# Stepwise mutation of a nanobody against a MaoC family dehydratase

The starting design was a nanobody (VHH) set against a loop-rich surface of a MaoC family dehydratase from Nevskiaceae. All structures and outcomes here were computed, not measured.

Target sequence: MLTDYRFDTLPGQVGQELGVTPWMTVDQTQIDQFAECTGDRQWIHVDVERCKTDSPYGRPIAHGFLTLSLLARLLMDLGLVPPDVSQAINAGVNNVRFKTPVRAGARVRARARIASAERKGEGRILATASAVLEVEGEKDPALGADVTVMLFRGAQP

Starting nanobody: EVQLVESGGGLVQPGGSLRLSCAASGFTFSDNYMSWVRQAPGKGLEWVATISSEGGSTDYVDSVKGRFTISRDNAKKSLYLQMNSLRAEDTAVYYCAKADDEEGIKMYRGQGTLVTVSS

Computed backbone of the complex, before any changes:
Amino acid sequence: MLTDYRFDTLPGQVGQELGVTPWMTVDQTQIDQFAECTGDRQWIHVDVERCKTDSPYGRPIAHGFLTLSLLARLLMDLGLVPPDVSQAINAGVNNVRFKTPVRAGARVRARARIASAERKGEGRILATASAVLEVEGEKDPALGADVTVMLFRGAQP
Amino acid sequence: EVQLVESGGGLVQPGGSLRLSCAASGFTFSDNYMSWVRQAPGKGLEWVATISSEGGSTDYVDSVKGRFTISRDNAKKSLYLQMNSLRAEDTAVYYCAKADDEEGIKMYRGQGTLVTVSS
């Protein structure tokens, strides 16, 4: 966790580590929910019985976009949005590379740093975090990405 | 090209033990999950065990938990399956397996090694 991390101090924090989250499990229930939400019901993600015979992993694997969605949420847990910011909006992702598959039941965690911050007038900052989603027991992450958010200065009392 | 060569199979009595080996070449072994799968006579393939690329995470089909141990030696590019307390239903051809780098989820496996558990 960064010290003195506020809207006005954020640009001076570029290059600093946001940190590393605790491990979390990506289980089949979560994968199934994402499949239902998105309509991506490919057998490699949801067909537990078929994976026992046809998958080299023996279990379903998480959607790549589920792992990206988890990374974005975990960046909030690392405190990417300063506490005095009232509104944050996703502005983009760049340099997304998927690598290690995440098997159902595997544990993942986010590691990130502040890569850039650009003031947009008086009340906005465009901030980018450079982040990876690590997989327990693997040297290559599930993915790496640059995640950009627009931060809005909080209202004065 | 990818080669997976299994060895160590044979005839063993119920309750006995065997250790299977797999010599791997033609790919970066330490970057890959590795698995054992088996095929009993007249049956389809069954996934048995998987080990993560650095060996920190292992997983087994329920019928072999507590009896089989998957391991790997990345320096020797070798995968192992220690099989203890063998039962007749463990009789199968055992294959070393990985995901095909070009085909994604597609399974690549060797020619297999036969394990027969019989009185």
């Amino acid at each position: 966790m960064l010290t003195d991390y506020r809207f006005d101090t954020l640009p001076g924090q570029v290059g600093q580590e946001l940190g590393v989250t605790p491990w979390m499990t990506v289980d089949q229930t979560q994968i199934d929910q994402f499949a239902e939400c998105t309509g991506d019901r490919q057998w490699i993600h949801v067909d537990v019985e078929r994976c026992k015979t046809d998958s080299p992993y023996g279990r379903p694997i998480a959607h790549g976009f589920l792992t990206l969605s988890l990374l974005a949420r975990l960046l909030m847990d690392l405190g990417l949005v300063p506490p005095d910011v009232s509104q944050a909006i996703n502005a983009g992702v760049n340099n997304v590379r998927f690598k290690t598959p995440v098997r159902a039941g595997a544990r993942v965690r986010a590691r990130a740093r502040i890569a850039s911050a650009e003031r947009k007038g008086e009340g906005r900052i465009l901030a980018t975090a450079s982040a990876v989603l690590e997989v327990e027991g693997e040297k290559d992450p599930a993915l790496g990405a640059d995640v950009t958010v627009m931060l809005f200065r909080g209202a004065q009392p | 090209e990818v080669q997976l060569v299994e060895s160590g199979g044979g005839l063993v009595q119920p309750g006995g033990s065997l250790r299977l080996s797999c010599a791997a070449s033609g790919f970066t072994f330490s970057d890959n999950y590795m698995s054992w799968v088996r095929q009993a006579p007249g049956k389809g393939l069954e996934w048995v065990a998987t080990i993560s690329s650095e060996g920190g995470s292992t997983d087994y089909v329920d019928s072999v938990k507590g009896r089989f141990t998957i391991s790997r030696d990345n320096a020797k590019k070798s995968l192992y399956l220690q099989m203890n307390s063998l039962r007749a239903e463990d009789t199968a051809v055992y294959y070393c397996a990985k995901a095909d780098d070009e085909e994604g989820i597609k399974m690549y496996r060797g020619q297999g090694t036969l394990v027969t558990v019989s009185s």

Numbering is sequential along each chain. The nanobody's CDR1 and CDR2 met the target's G137–D140 loop, while its D59 paired with target R59 and R103. Its CDR3 lay against target I44, P56 and Y57, and its framework residue W47 against target Y57 and G58. Each step mutated the best design so far, called the reference.

## 1. Y to L at position 33

Against the reference, Y to L at position 33 was predicted to give a better binder. In CDR1, tyrosine had packed against target Y57, R103 and E138, hydrogen-bonding to E138. Leucine gave up that bond and the R103 contact but reached target P101, while binder S53 gained a hydrogen bond to the target's K139 backbone. The smaller side chain may have let the neighbouring loop settle. L33 was carried forward.

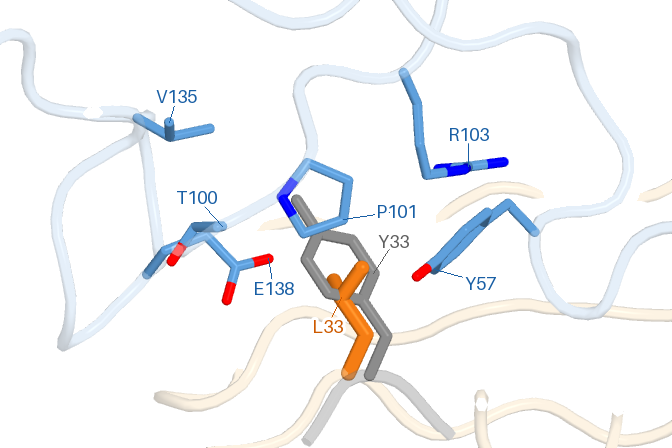
Y (gray) to L (orange) at position 33, with target residues including Y57, P101, R103 and E138 in blue. Here and below, any dashes link polar atoms that lie close in one sampled model; a bond that most other predictions lack is treated as absent in the text.

## 2. M to H at position 107

The binder was modified through M to H at position 107, and its predicted affinity fell. Both CDR3 side chains rested on target P56, but binder I105 lost contact with target W43. Flexible, nonpolar methionine perhaps fitted the proline better than a polar ring did, and it was retained.

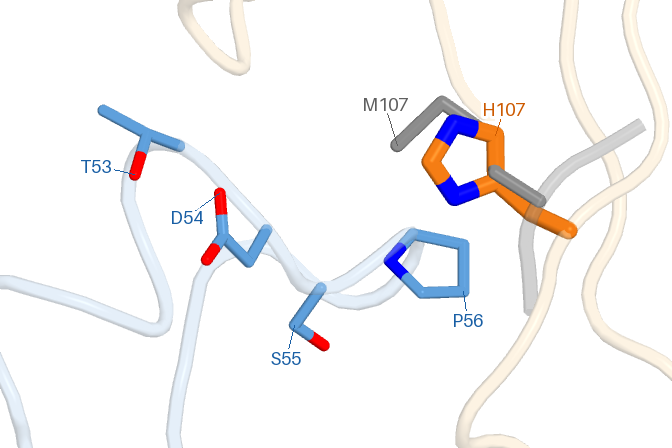
M to H at position 107, beside target S55 and P56.

## 3. S to H at position 53

Next came S to H at position 53, which tended to worsen modelled binding. This CDR2 serine had hydrogen-bonded to target E138 and the K139 backbone. Histidine instead leaned on target T100, and binder D31 lost its salt bridge to target K139. The ring was probably too bulky, and serine stayed.

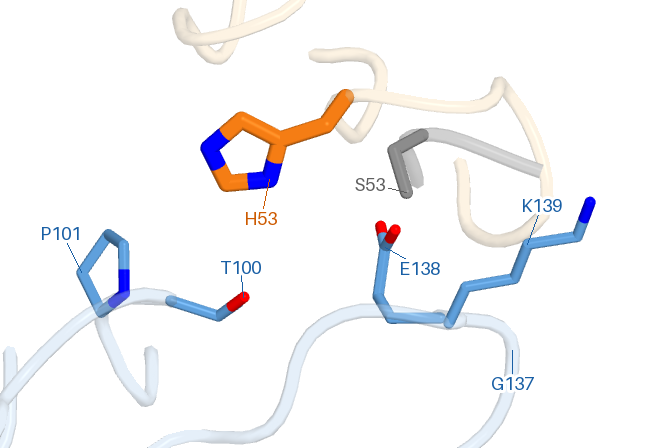
S to H at position 53, near target T100, E138 and K139.

## 4. S to D at position 53

Relative to the reference, S to D at position 53 was predicted to give a poorer binder. Aspartate preserved the backbone-mediated bonds but lost serine's side-chain bond to target E138, placing a negative charge beside that glutamate. Repulsion was the likely cost, and the mutation was dropped.

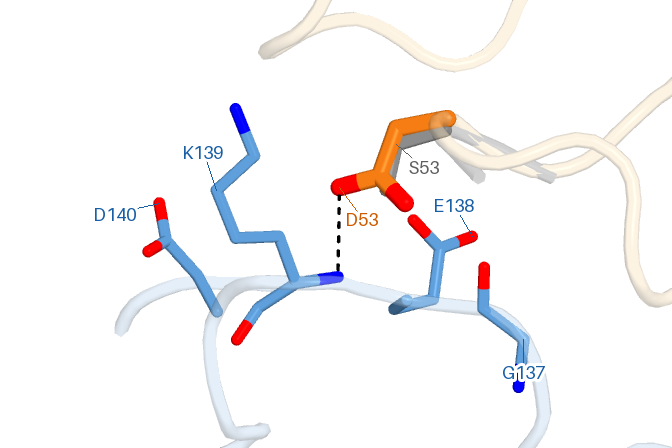
S to D at position 53, beside target E138, K139 and D140.

## 5. D to L at position 59

With D to L at position 59, predicted affinity fell sharply. The CDR2 aspartate had formed salt bridges with target R59 and R103, which leucine cannot make. The variant could not be placed reliably on the target, so lost charge pairing was only an inferred cause. D59 was retained.

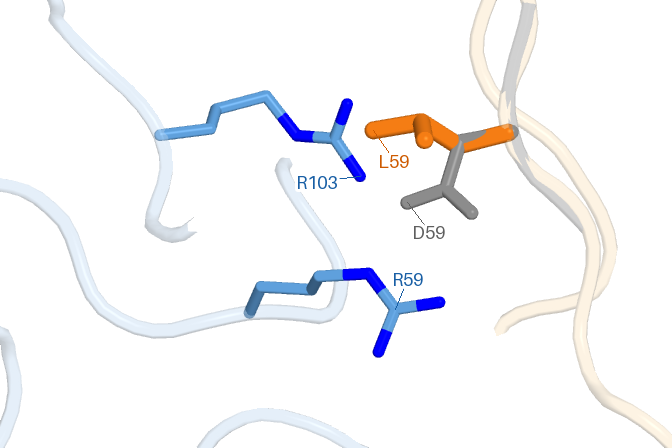
D to L at position 59, overlaid on the earlier design's pose beside target R59 and R103.

## 6. G to A at position 55

The next mutation, G to A at position 55, tended to leave modelled binding alone. Either CDR2 residue only grazed target G137, so the added methyl group apparently had little to engage. Glycine stayed.

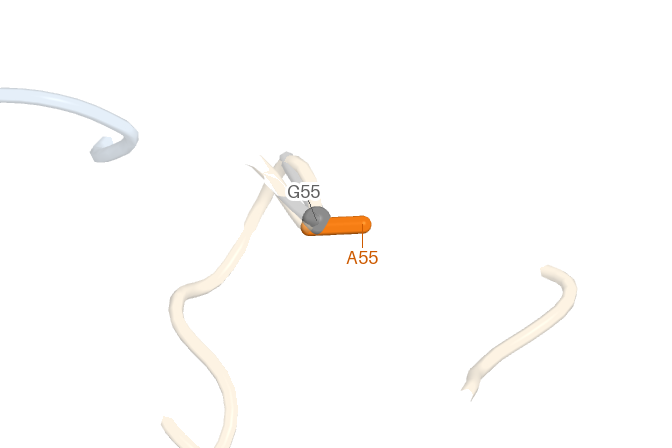
G to A at position 55, with no target residue near enough to draw.

## 7. S to G at position 30

Against the reference, S to G at position 30 was predicted to leave binding about unchanged. Both CDR1 residues made only marginal contact with target K139. Binder S52 stopped packing against target E138, without evident cost. The reference stood.

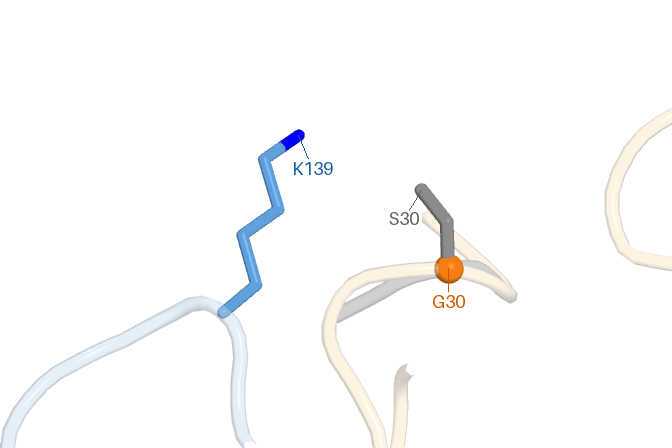
S to G at position 30, near target K139.

## 8. I to T at position 105

The binder was altered through I to T at position 105, and its computed affinity held steady. In CDR3, isoleucine had touched target W43, I44, S55 and Y57, whereas the smaller, more polar threonine reached only I44. The contacts did not explain this tolerance. Isoleucine was kept.

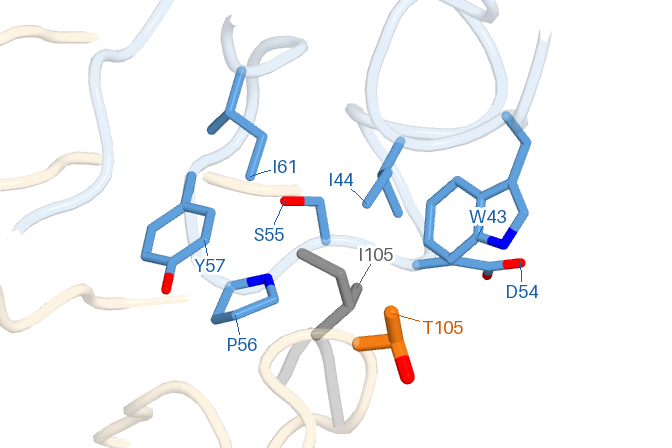
I to T at position 105, among target W43, I44, S55 and Y57.

## 9. S to T at position 30

Next was S to T at position 30, which had little effect on predicted binding. Threonine, like serine and glycine, merely brushed target K139, consistent with a position on the interface rim. Serine remained.

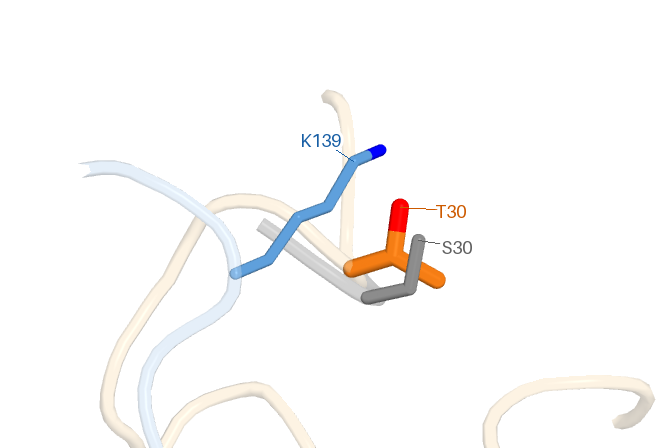
S to T at position 30, near target K139.

## 10. E to L at position 54

Compared with the reference, E to L at position 54 was predicted to make a better binder. This CDR2 residue kept its backbone hydrogen bond to target G137 and its packing against E138 and K139. Leucine added packing against G137, and binder L33 gained contact with target R103. Better surface coverage, or removal of a negative charge near the target's acidic residues, may have helped. L54 was carried forward.

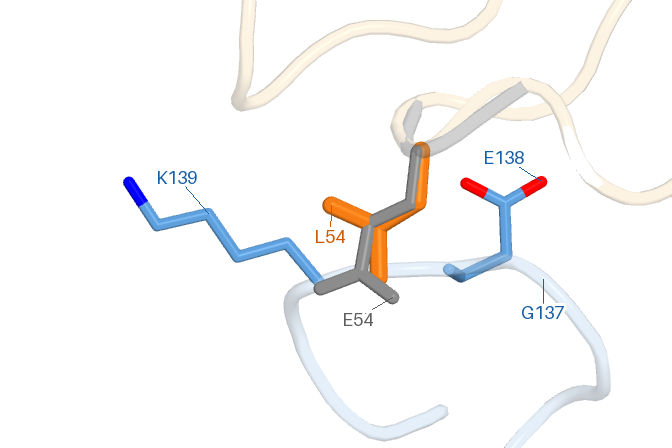
E to L at position 54, against target G137, E138 and K139.

## 11. S to D at position 53, alongside L54

When S to D at position 53 was applied to the new reference, predicted affinity fell steeply. Aspartate again traded a side-chain hydrogen bond with target E138 for probable repulsion. Binder S30 gained a backbone bond to target K139, but binder L33 lost contact with target R103. Serine was retained.

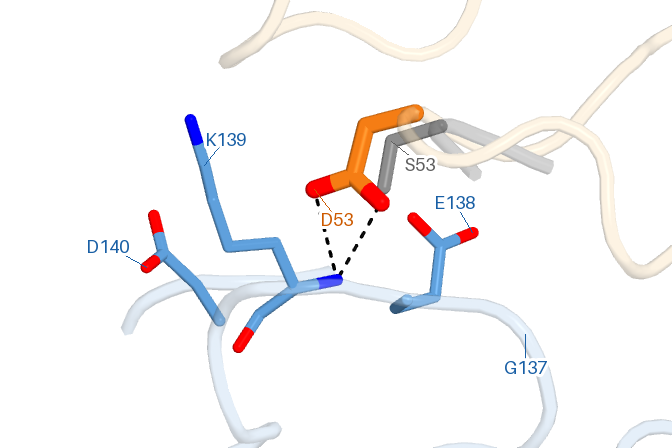
S to D at position 53, beside target G137 through D140.

## 12. S to H at position 53, alongside L54

Then came S to H at position 53, which greatly worsened modelled binding. Histidine hydrogen-bonded to target E138 this time but lost serine's other contacts. Binder D31 lost its salt bridge to target K139, and binder L33 parted from target R103 and E138. Crowding again seemed likely, and serine stayed.

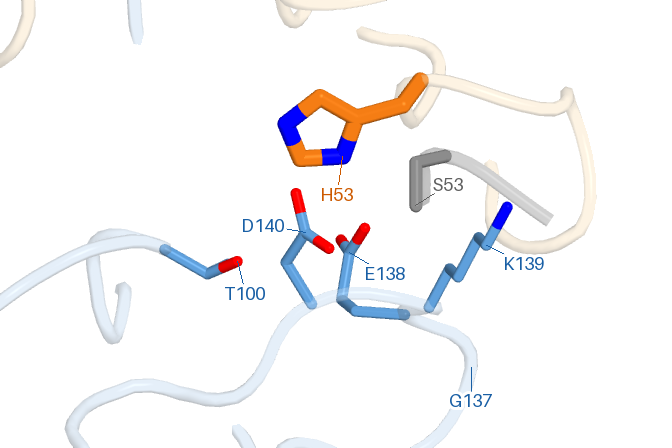
S to H at position 53, near target T100, E138 and K139.

## 13. L to H at position 54

Against the reference, L to H at position 54 was predicted to give a far poorer binder. Histidine touched only target K139, lacking the backbone bond to G137 that both glutamate and leucine had made. Its rigid ring may have disturbed the pairing of the two loops. Leucine remained.

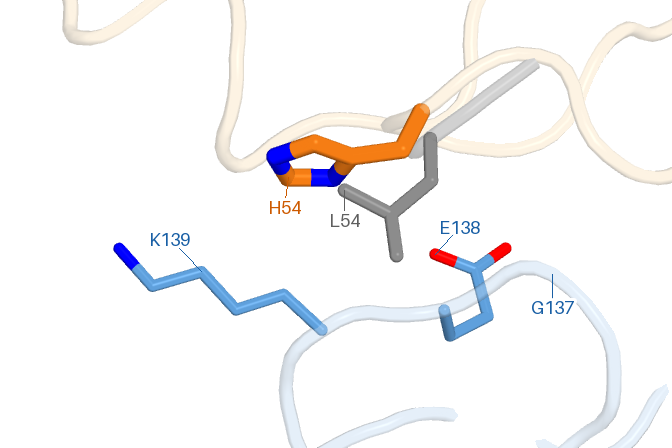
L to H at position 54, beside target G137, E138 and K139.

## 14. S to N at position 52

CDR2 was modified through S to N at position 52, and computed affinity fell. Asparagine kept serine's packing and its bond to the target's G137 backbone, adding a bond to the E136 backbone. Binder D59, however, lost packing against target R59. These changes did not clearly explain the decline, and the mutation was dropped.

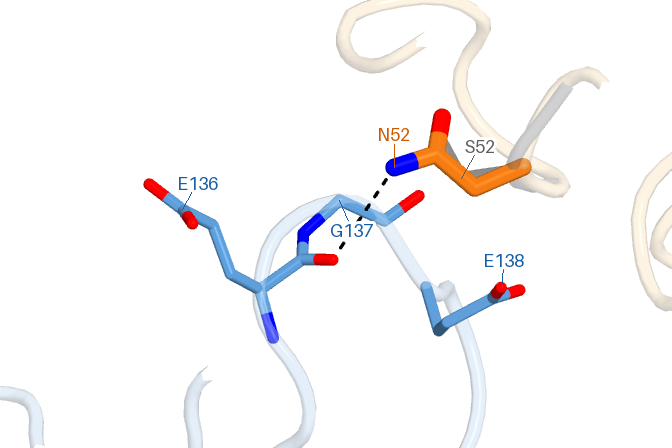
S to N at position 52, beside target E136, G137 and E138.

## 15. S to V at position 57

The next mutation, S to V at position 57, tended to improve predicted binding. The CDR2 serine had hydrogen-bonded to the target's E136 backbone, whereas valine packed against that residue. Binder S52 and D59 lost packing against target E138 and R59, respectively. Nonpolar contact may have been worth more than a hydrogen bond that water could also supply. V57 was carried forward.

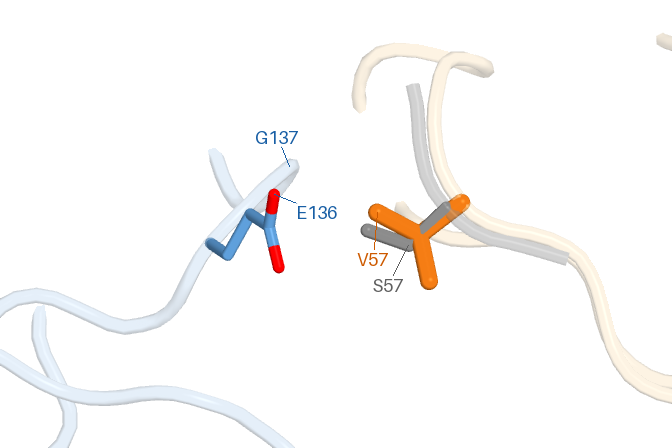
S to V at position 57, beside target E136 and G137.

## 16. I to V at position 105

Relative to the reference, I to V at position 105 was predicted to leave binding much the same. Valine lost contact with target W43 but, like threonine, kept I44, suggesting that the W43 contact mattered little. Isoleucine stayed.

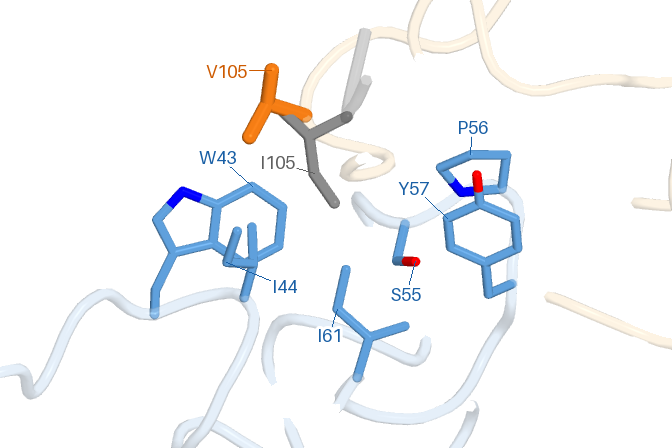
I to V at position 105, near target W43 and I44.

## The resulting design

The best design combined L33, L54 and V57. It was predicted to bind far better than the starting nanobody, with a confidently modelled interface.

Final nanobody: EVQLVESGGGLVQPGGSLRLSCAASGFTFSDNLMSWVRQAPGKGLEWVATISSLGGVTDYVDSVKGRFTISRDNAKKSLYLQMNSLRAEDTAVYYCAKADDEEGIKMYRGQGTLVTVSS

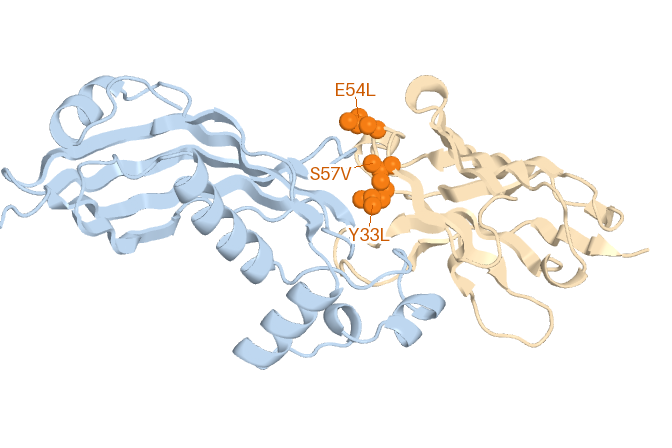
The final complex, with the target pale blue, the binder pale orange and the mutated side chains as orange spheres.

## What the target wants from a binder

The predictions favored a close fit between CDR2 and the target's E136–K139 loop: small, hydrogen-bonding serines at binder positions 52 and 53, and aliphatic side chains at 54 and 57. They also favored leucine over tyrosine at 33, methionine over histidine at 107, and aspartate at 59, facing the target's arginines. Binder positions 30, 55 and 105 tolerated the modest changes tried.

The models argued against a negative charge at binder position 53, histidine at 53 or 54, the larger asparagine at 52, and a nonpolar replacement for the acid at 59.